Interviewer: The target is the archaeal prefoldin subunit beta: MNDMSQEMQGKIMQFQQIQQQVQTIAQQKYQIDMQVTEIEKTLEELSKLKKGADIYKSVGTILVKNNDKDGLMKELEEKKETLGIRIKTLTNQEKTLREMHQNLQKELTEAFQKEKA

The starting minibinder is: MTEEEEFLKEFAKEVLREIEEAERNGSDIVVVNLSPLARHPSHPRFVLDDDGKRPYKIIAIRSGGEYIFIVQRLEQ

Computed backbone of the complex, before any changes:
């Protein structure tokens, strides 16, 4: 039986699976970066609020006025910190997967060269 | 301008109209149909400028299935 072809097929499958995982993590990071950016912009606007500005929070299909600026800013800062931790975790996971992907690419290249010989 | 930007701009005008109605009635409760935002899951953000009138800045942030609306009249 052609053991080199079966091993190569297994590595190709693993390579494709890791590539999909990297893409999923990259998409997750992008979405979290967008949320962090929006929080940062919101915090900047809240810090610029003049007297008379109103803050509304949705509850189902209604908006309820909530002018506790300091409380809202505290909640947003805590959310940004939590999202920053998630980005760091995802970045470490992405780095690990990209290293595995690169190593598998090298293994596939070497296996292909052996079969050509 | 994209179709999403056009939609969000018109939606912000509707929210402002409802807020103005609530203010006239002395109410902290604004009834707004938020269902159209579910079709646009990104967090909309824009400044409503009424050509030659005082502009408004509306920022919407989606957090856990809820929205926070910040409405600020910009001074000129």
């Amino acid at each position: 039986m052609n053991d080199m072809s079966q091993e190569m097929q297994g590595k190709i499958m693993q390579f494709q699976q890791i590539q999909q995982q990297v893409q999923t993590i990259a998409q997750q990071k992008y979405q979290i970066d967008m949320q962090v950016t929006e929080i940062e912009k919101t915090l900047e606007e809240l810090s610029k609020l003049k007297k008379g500005a109103d803050i509304y929070k949705s509850v189902g299909t209604i908006l309820v006025k909530n002018n506790d600026k300091d409380g809202l800013m505290k909640e947003l800062e805590e959310k940004k910190e939590t999202l920053g931790i998630r980005i760091k975790t995802l970045t470490n996971q992405e780095k690990t997967l990209r290293e595995m992907h690169q190593n598998l690419q090298k293994e596939l290249t070497e296996a292909f060269q052996k079969e050509k010989a | 301008m994209t179709e999403e930007e056009e939609f969000l701009k018109e939606f912000a005008k509707e929210v402002l109209r409802e807020i103005e109605e609530a203010e006239r009635n002395g109410s902290d409760i604004v009834v707004v149909n938020l269902s159209p935002l579910a079709r646009h899951p990104s967090h909309p953000r824009f400044v409503l400028d009424d050509d030659g009138k005082r502009p408004y800045k509306i920022i919407a942030i989606r957090s856990g299935g809820e929205y926070i609306f910040i409405v600020q009249r910009l001074e000129q």

Designer: All structures and binding outcomes here are computed predictions, not measurements.

Interviewer: The first round makes the change E66Y in a binder loop, where the glutamate forms a salt bridge with target K57. What happens?

Designer: The modelled interface improves, and this becomes the baseline. Y66 lies against target K57, and binder S63 gains a hydrogen bond to target T42, though binder K57 loses its salt bridge to target E45. The ring probably suits the lysine's long hydrocarbon stem.

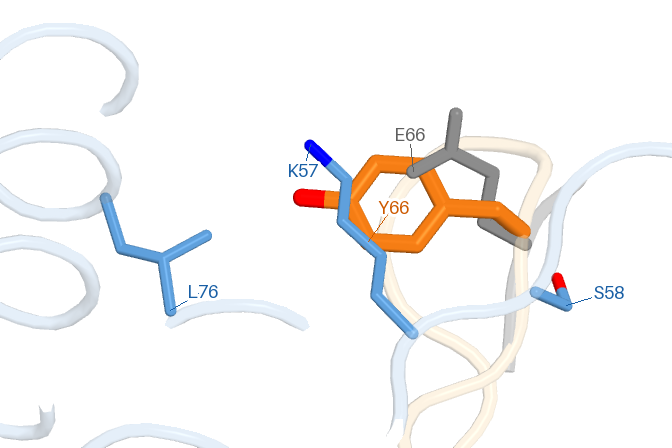
E66Y near target K57, S58 and L76, with the old binder overlaid on the new pose (old side chain gray, new orange, target residues blue). Throughout, dashed lines are the polar contacts of just the one model drawn; the discussion ignores those that don't recur across predictions.

Interviewer: How about L34V, Y66Q and F69A together?

Designer: Loop residue L34 grazes target S58, G60 and L63, and Y66 rests on target K57. F69, in the binder's third strand, pairs its backbone with target Y56 and leans on target L63. The variant scores far below the baseline, with no reliable placement on the target. Every change removes hydrophobic surface, but their effects can't be separated.

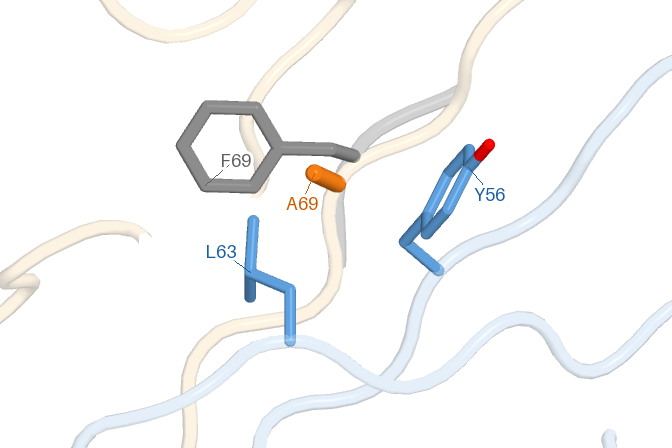
F69A with target Y56 and L63.

Interviewer: And F69Y alone?

Designer: That adds just a hydroxyl to the ring touching target L63. It is a much poorer predicted binder, and no dependable complex emerges. I infer a snug, nonpolar site with little tolerance for a polar tip.

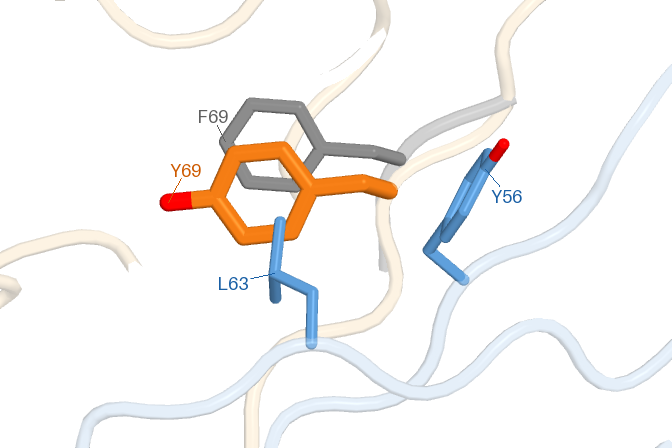
F69Y with target Y56 and L63.

Interviewer: What does I61V do?

Designer: I61, in the second strand, touches T42 and E45 on a target helix. The ranking is about the same, so the baseline stays. Valine keeps T42 but no longer reaches E45, suggesting that contact contributes little here.

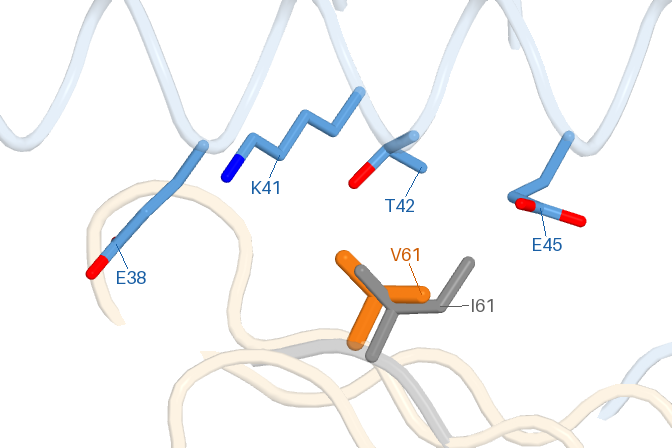
I61V beside target E38, K41, T42 and E45.

Interviewer: The next round combines V32N, Y67P and Q72M.

Designer: Loop residue V32 forms a backbone hydrogen bond with target T61. In the third strand, Y67 bonds through its backbone to target S58, while Q72 brushes target K48, L49 and A53. This ranks far worse, without a trustworthy pose. Proline lacks an amide hydrogen and could disrupt strand pairing, though the other changes may contribute.

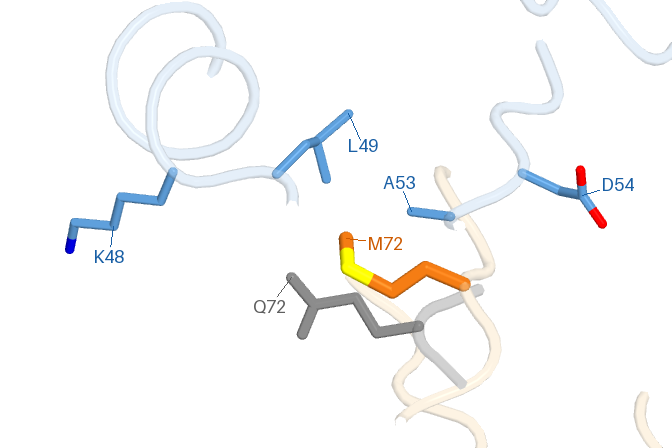
Q72M overlaid on the earlier pose, near target K48, L49, A53 and D54.

Interviewer: What about V30W, F69G and Q72R?

Designer: Loop residue V30 rests against target Y56 and pairs its backbone with target L63. F69 contacts the same residues, and Q72 sits lightly near target L49. The design falls far below the baseline, and its position on the target is uncertain. Tryptophan may crowd the site, while glycine removes a ring and may loosen the strand.

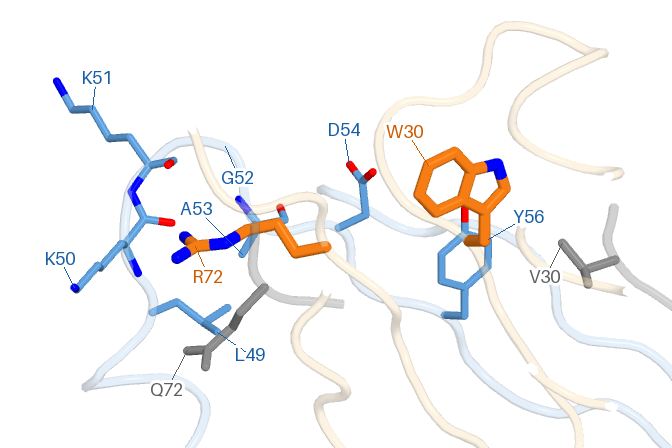
V30W and Q72R overlaid on the earlier pose, with target L49 through D54 and Y56.

Interviewer: Suppose the change is Y66K, replacing the ring on target K57.

Designer: The modelled interface deteriorates. K66 only skims target S58, and binder V32 and S63 lose their hydrogen bonds to target T61 and T42. Lysine offers no flat surface and may be repelled by target K57. Tyrosine beats both charges here, which points to packing as the advantage.

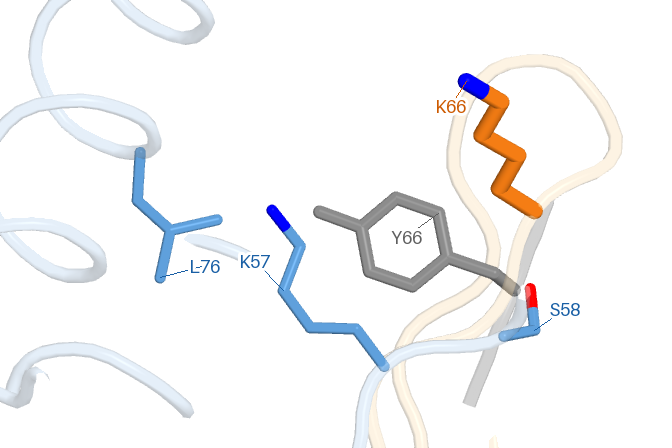
Y66K near target K57, S58 and L76.

Interviewer: How do V30E, V31I and N33L fare?

Designer: V30 contacts target Y56 and L63, V31 grazes target T61 and I62, and N33 just reaches T61. The result is a much poorer predicted binder with no convincing docked structure. A charge against that hydrophobic patch is a plausible cause, but V30E isn't tested alone.

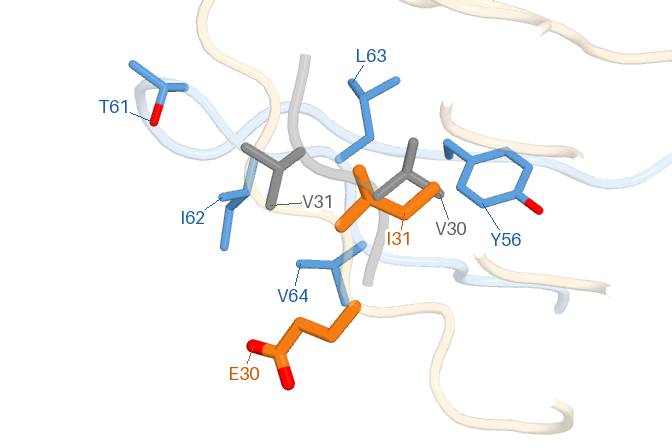
V30E and V31I overlaid on the earlier pose, with target Y56 and T61 through V64.

Interviewer: Then come I61F and S63P.

Designer: I61 touches target T42 and E45, and S63, in the following loop, hydrogen-bonds to T42. The pair scores above the baseline and replaces it. F61 spreads across target E38, K41, T42 and E45, while P63 nestles against target I39 and L76. Binder V30 and L34 also settle onto target L63, although V32 loses its backbone bond to target T61. Broader nonpolar coverage of the helices probably helps, but neither change can take sole credit.

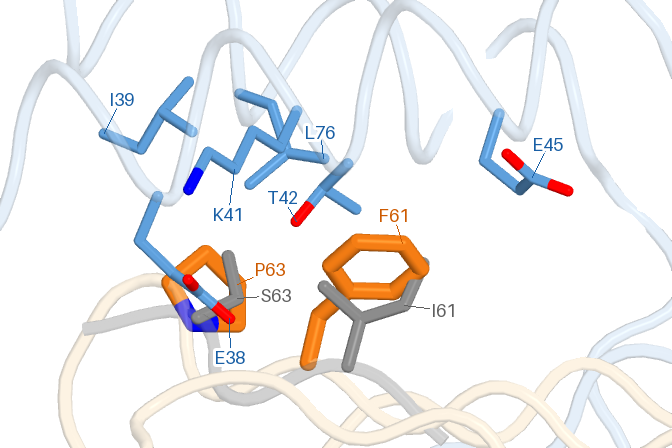
I61F and S63P with target E38, I39, K41, T42, E45 and L76.

Interviewer: What follows from H40K, H43L and Y67M?

Designer: Neither loop histidine has a lasting target contact. Y67 lies against target S58 and bonds to it through the backbone. The design ranks better, so all three changes are carried forward. M67 keeps the hydrogen bonds, and K40 and L43 still make no consistent contact. Binder L34 gains packing with target S58 and I62 and a backbone bond to target T61. Removing the ring might let that loop settle, but the contacts don't identify the responsible change.

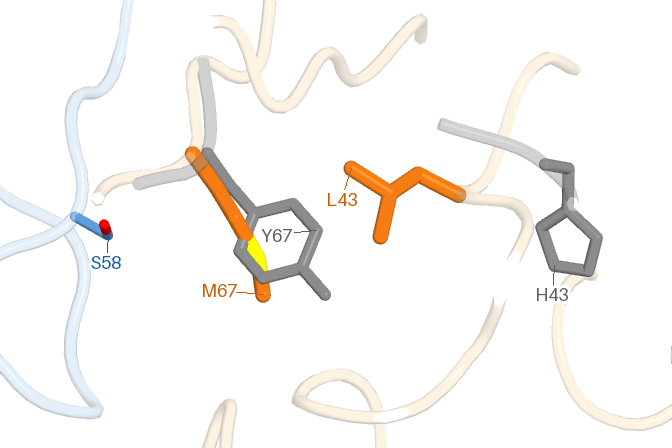
Y67M and H43L, with target S58.

Interviewer: And S42K with I70L?

Designer: Loop residue S42 has no stable contact, while I70, in the third strand, sits against target E45 and L46. The modelled interface deteriorates sharply. K42 finds no steady partner, and L70 keeps E45 but trades L46 for target L49 and I55. Binder V30 loses target L63, L34 loses target I62, and R45 loses its salt bridge to target E38. Leucine's different branching may shift the strand, though S42K could also matter.

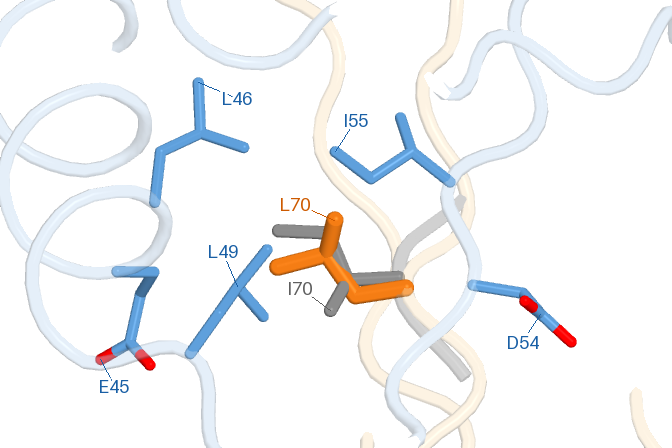
I70L among target E45, L46, L49, D54 and I55.

Interviewer: Where does D28M land?

Designer: Loop residue D28 touches target K65 and shares a backbone hydrogen bond with it. The variant scores level with the baseline and isn't kept. Methionine preserves both interactions, while binder I59 slips off target E45. An acid seems unnecessary here.

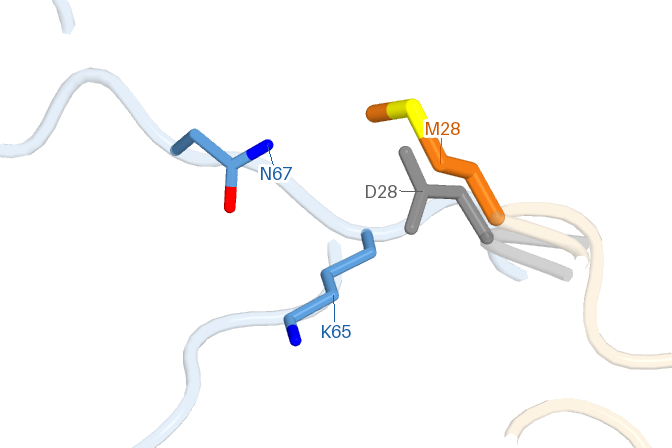
D28M near target K65 and N67.

Interviewer: What about I19L, M67Q and Q72M?

Designer: I19, on the binder's first helix, contacts target Y56. M67 pairs with target S58, and Q72 touches target A53. This ranks far worse, and the prediction settles on no credible pose. Reshaping the contact with Y56 might hurt, but nothing singles out a cause.

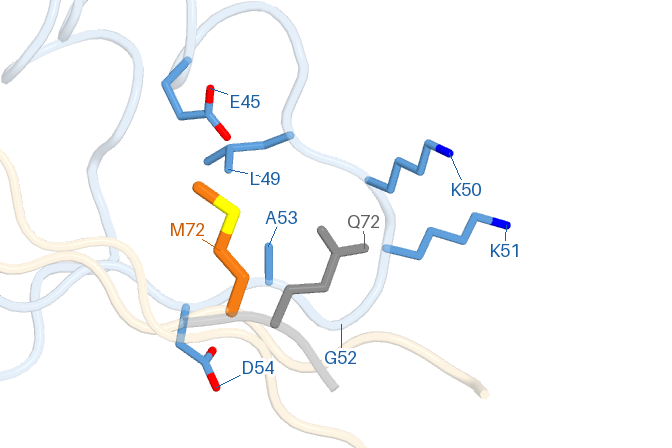
Q72M overlaid on the earlier pose, with target E45 and L49 through D54.

Interviewer: Another round brings A38P, I70L and R73P.

Designer: A38 is a loop residue without a regular partner. In the third strand, I70 meets target E45 and L46, and R73 brushes target G52. The combination scores far below the baseline. The prolines gain no contacts, and L70 again swaps L46 for target L49 and I55. Binder P41 and S42 pick up target M34 and E38, but L34 loses its hold on target S58 and T61. The repeated shift casts suspicion on I70L without isolating it.

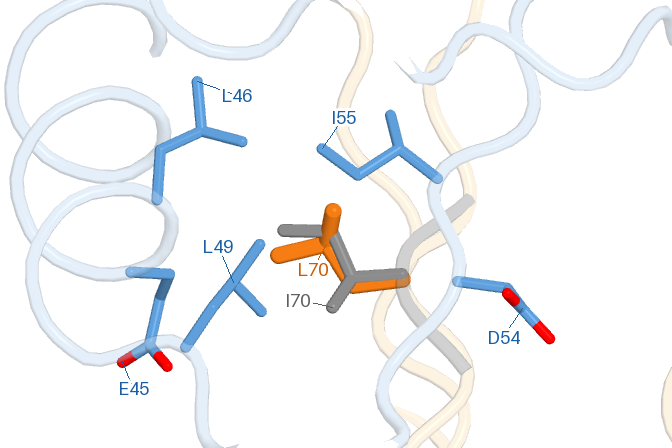
I70L with target E45, L46, L49, D54 and I55.

Interviewer: How does L34I go with F69A?

Designer: L34 now spans target S58, T61, I62 and L63, with a backbone bond to T61, and F69 also leans on L63. The variant is a far poorer predicted binder. I34 only touches T61, and A69 keeps its backbone bond to target Y56 but loses L63. A new salt bridge from binder R73 to target D54 doesn't compensate. Uncovering L63 from both sides is the likely cost.

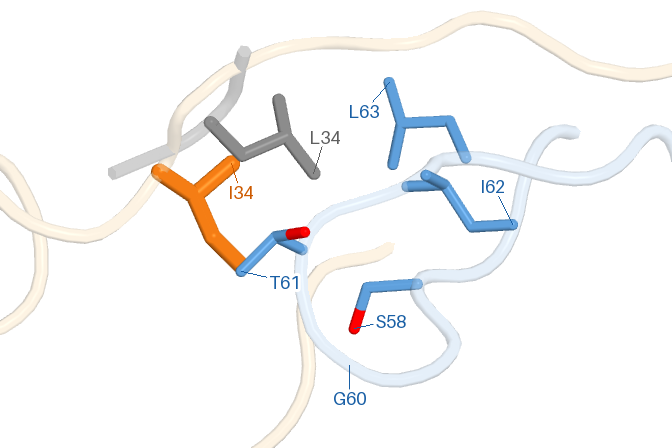
L34I beside target S58 and G60 through L63.

Interviewer: What happens with R45N?

Designer: R45, in the first strand, forms a salt bridge with target E38 but also lies near the positive target K41. The ranking hardly moves, and the baseline stands. N45 has no persistent contact, so the lost attraction and repulsion may roughly cancel.

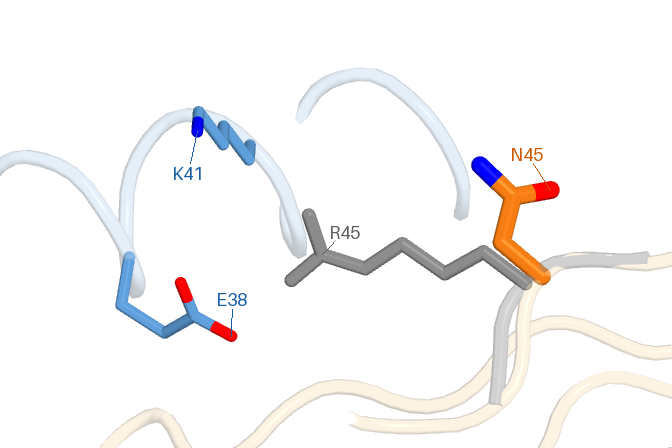
R45N near target E38 and K41.

Interviewer: And F61V with Y66E?

Designer: F61 covers target E38, K41, T42 and E45. Y66 rests on target K57 and hydrogen-bonds to target E75. The modelled interface deteriorates markedly. V61 retains only E38 and T42, while E66 forms a salt bridge with K57 but sits near the like-charged E75. Binder V30 and L34 lose contacts too. Both missing rings may matter, though only tyrosine's advantage has been seen in isolation.

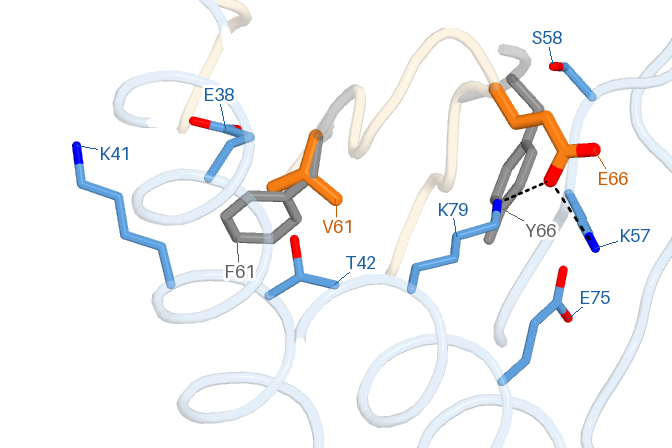
Y66E and F61V with target E38, K41, T42, K57, S58, E75 and K79.

Interviewer: Which design is best overall?

Designer: The one carrying H40K, H43L, I61F, S63P, E66Y and Y67M. It ranks far better than the start, with a confidently predicted interface.

Its sequence is: MTEEEEFLKEFAKEVLREIEEAERNGSDIVVVNLSPLARKPSLPRFVLDDDGKRPYKIIAFRPGGYMIFIVQRLEQ

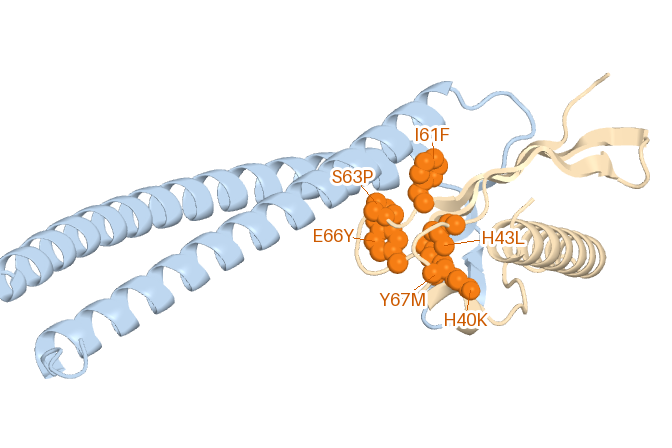
The final complex, with the target pale blue, the binder pale orange and side chains that differ from the start as orange spheres.

Interviewer: So what does this target want from a binder?

Designer: The predictions favor backbone pairing along its strands, supported by close-fitting nonpolar side chains. Binder positions 67, 69 and 71 pair with target S58, Y56 and D54, while 28, 30 and 34 pair with target K65, L63 and T61. Binder I19, V30, V32, L34, F69 and V71 cover the patch around target Y56 and L63, with phenylalanine clearly preferred over tyrosine at 69.

Against the target's helices, the predictions favor aromatic F61 together with P63, and the best design retains hydrophobic I68 and I70. At 66, tyrosine against target K57 beats either charge. The charges on binder D28 and R45 each appear dispensable.

Avoid a hydroxyl at 69 and lysine at 66. On the weaker evidence of combined changes, also avoid small residues at 69, charge or bulk at 30, branching changes at 34 and 70, and proline in the pairing strand.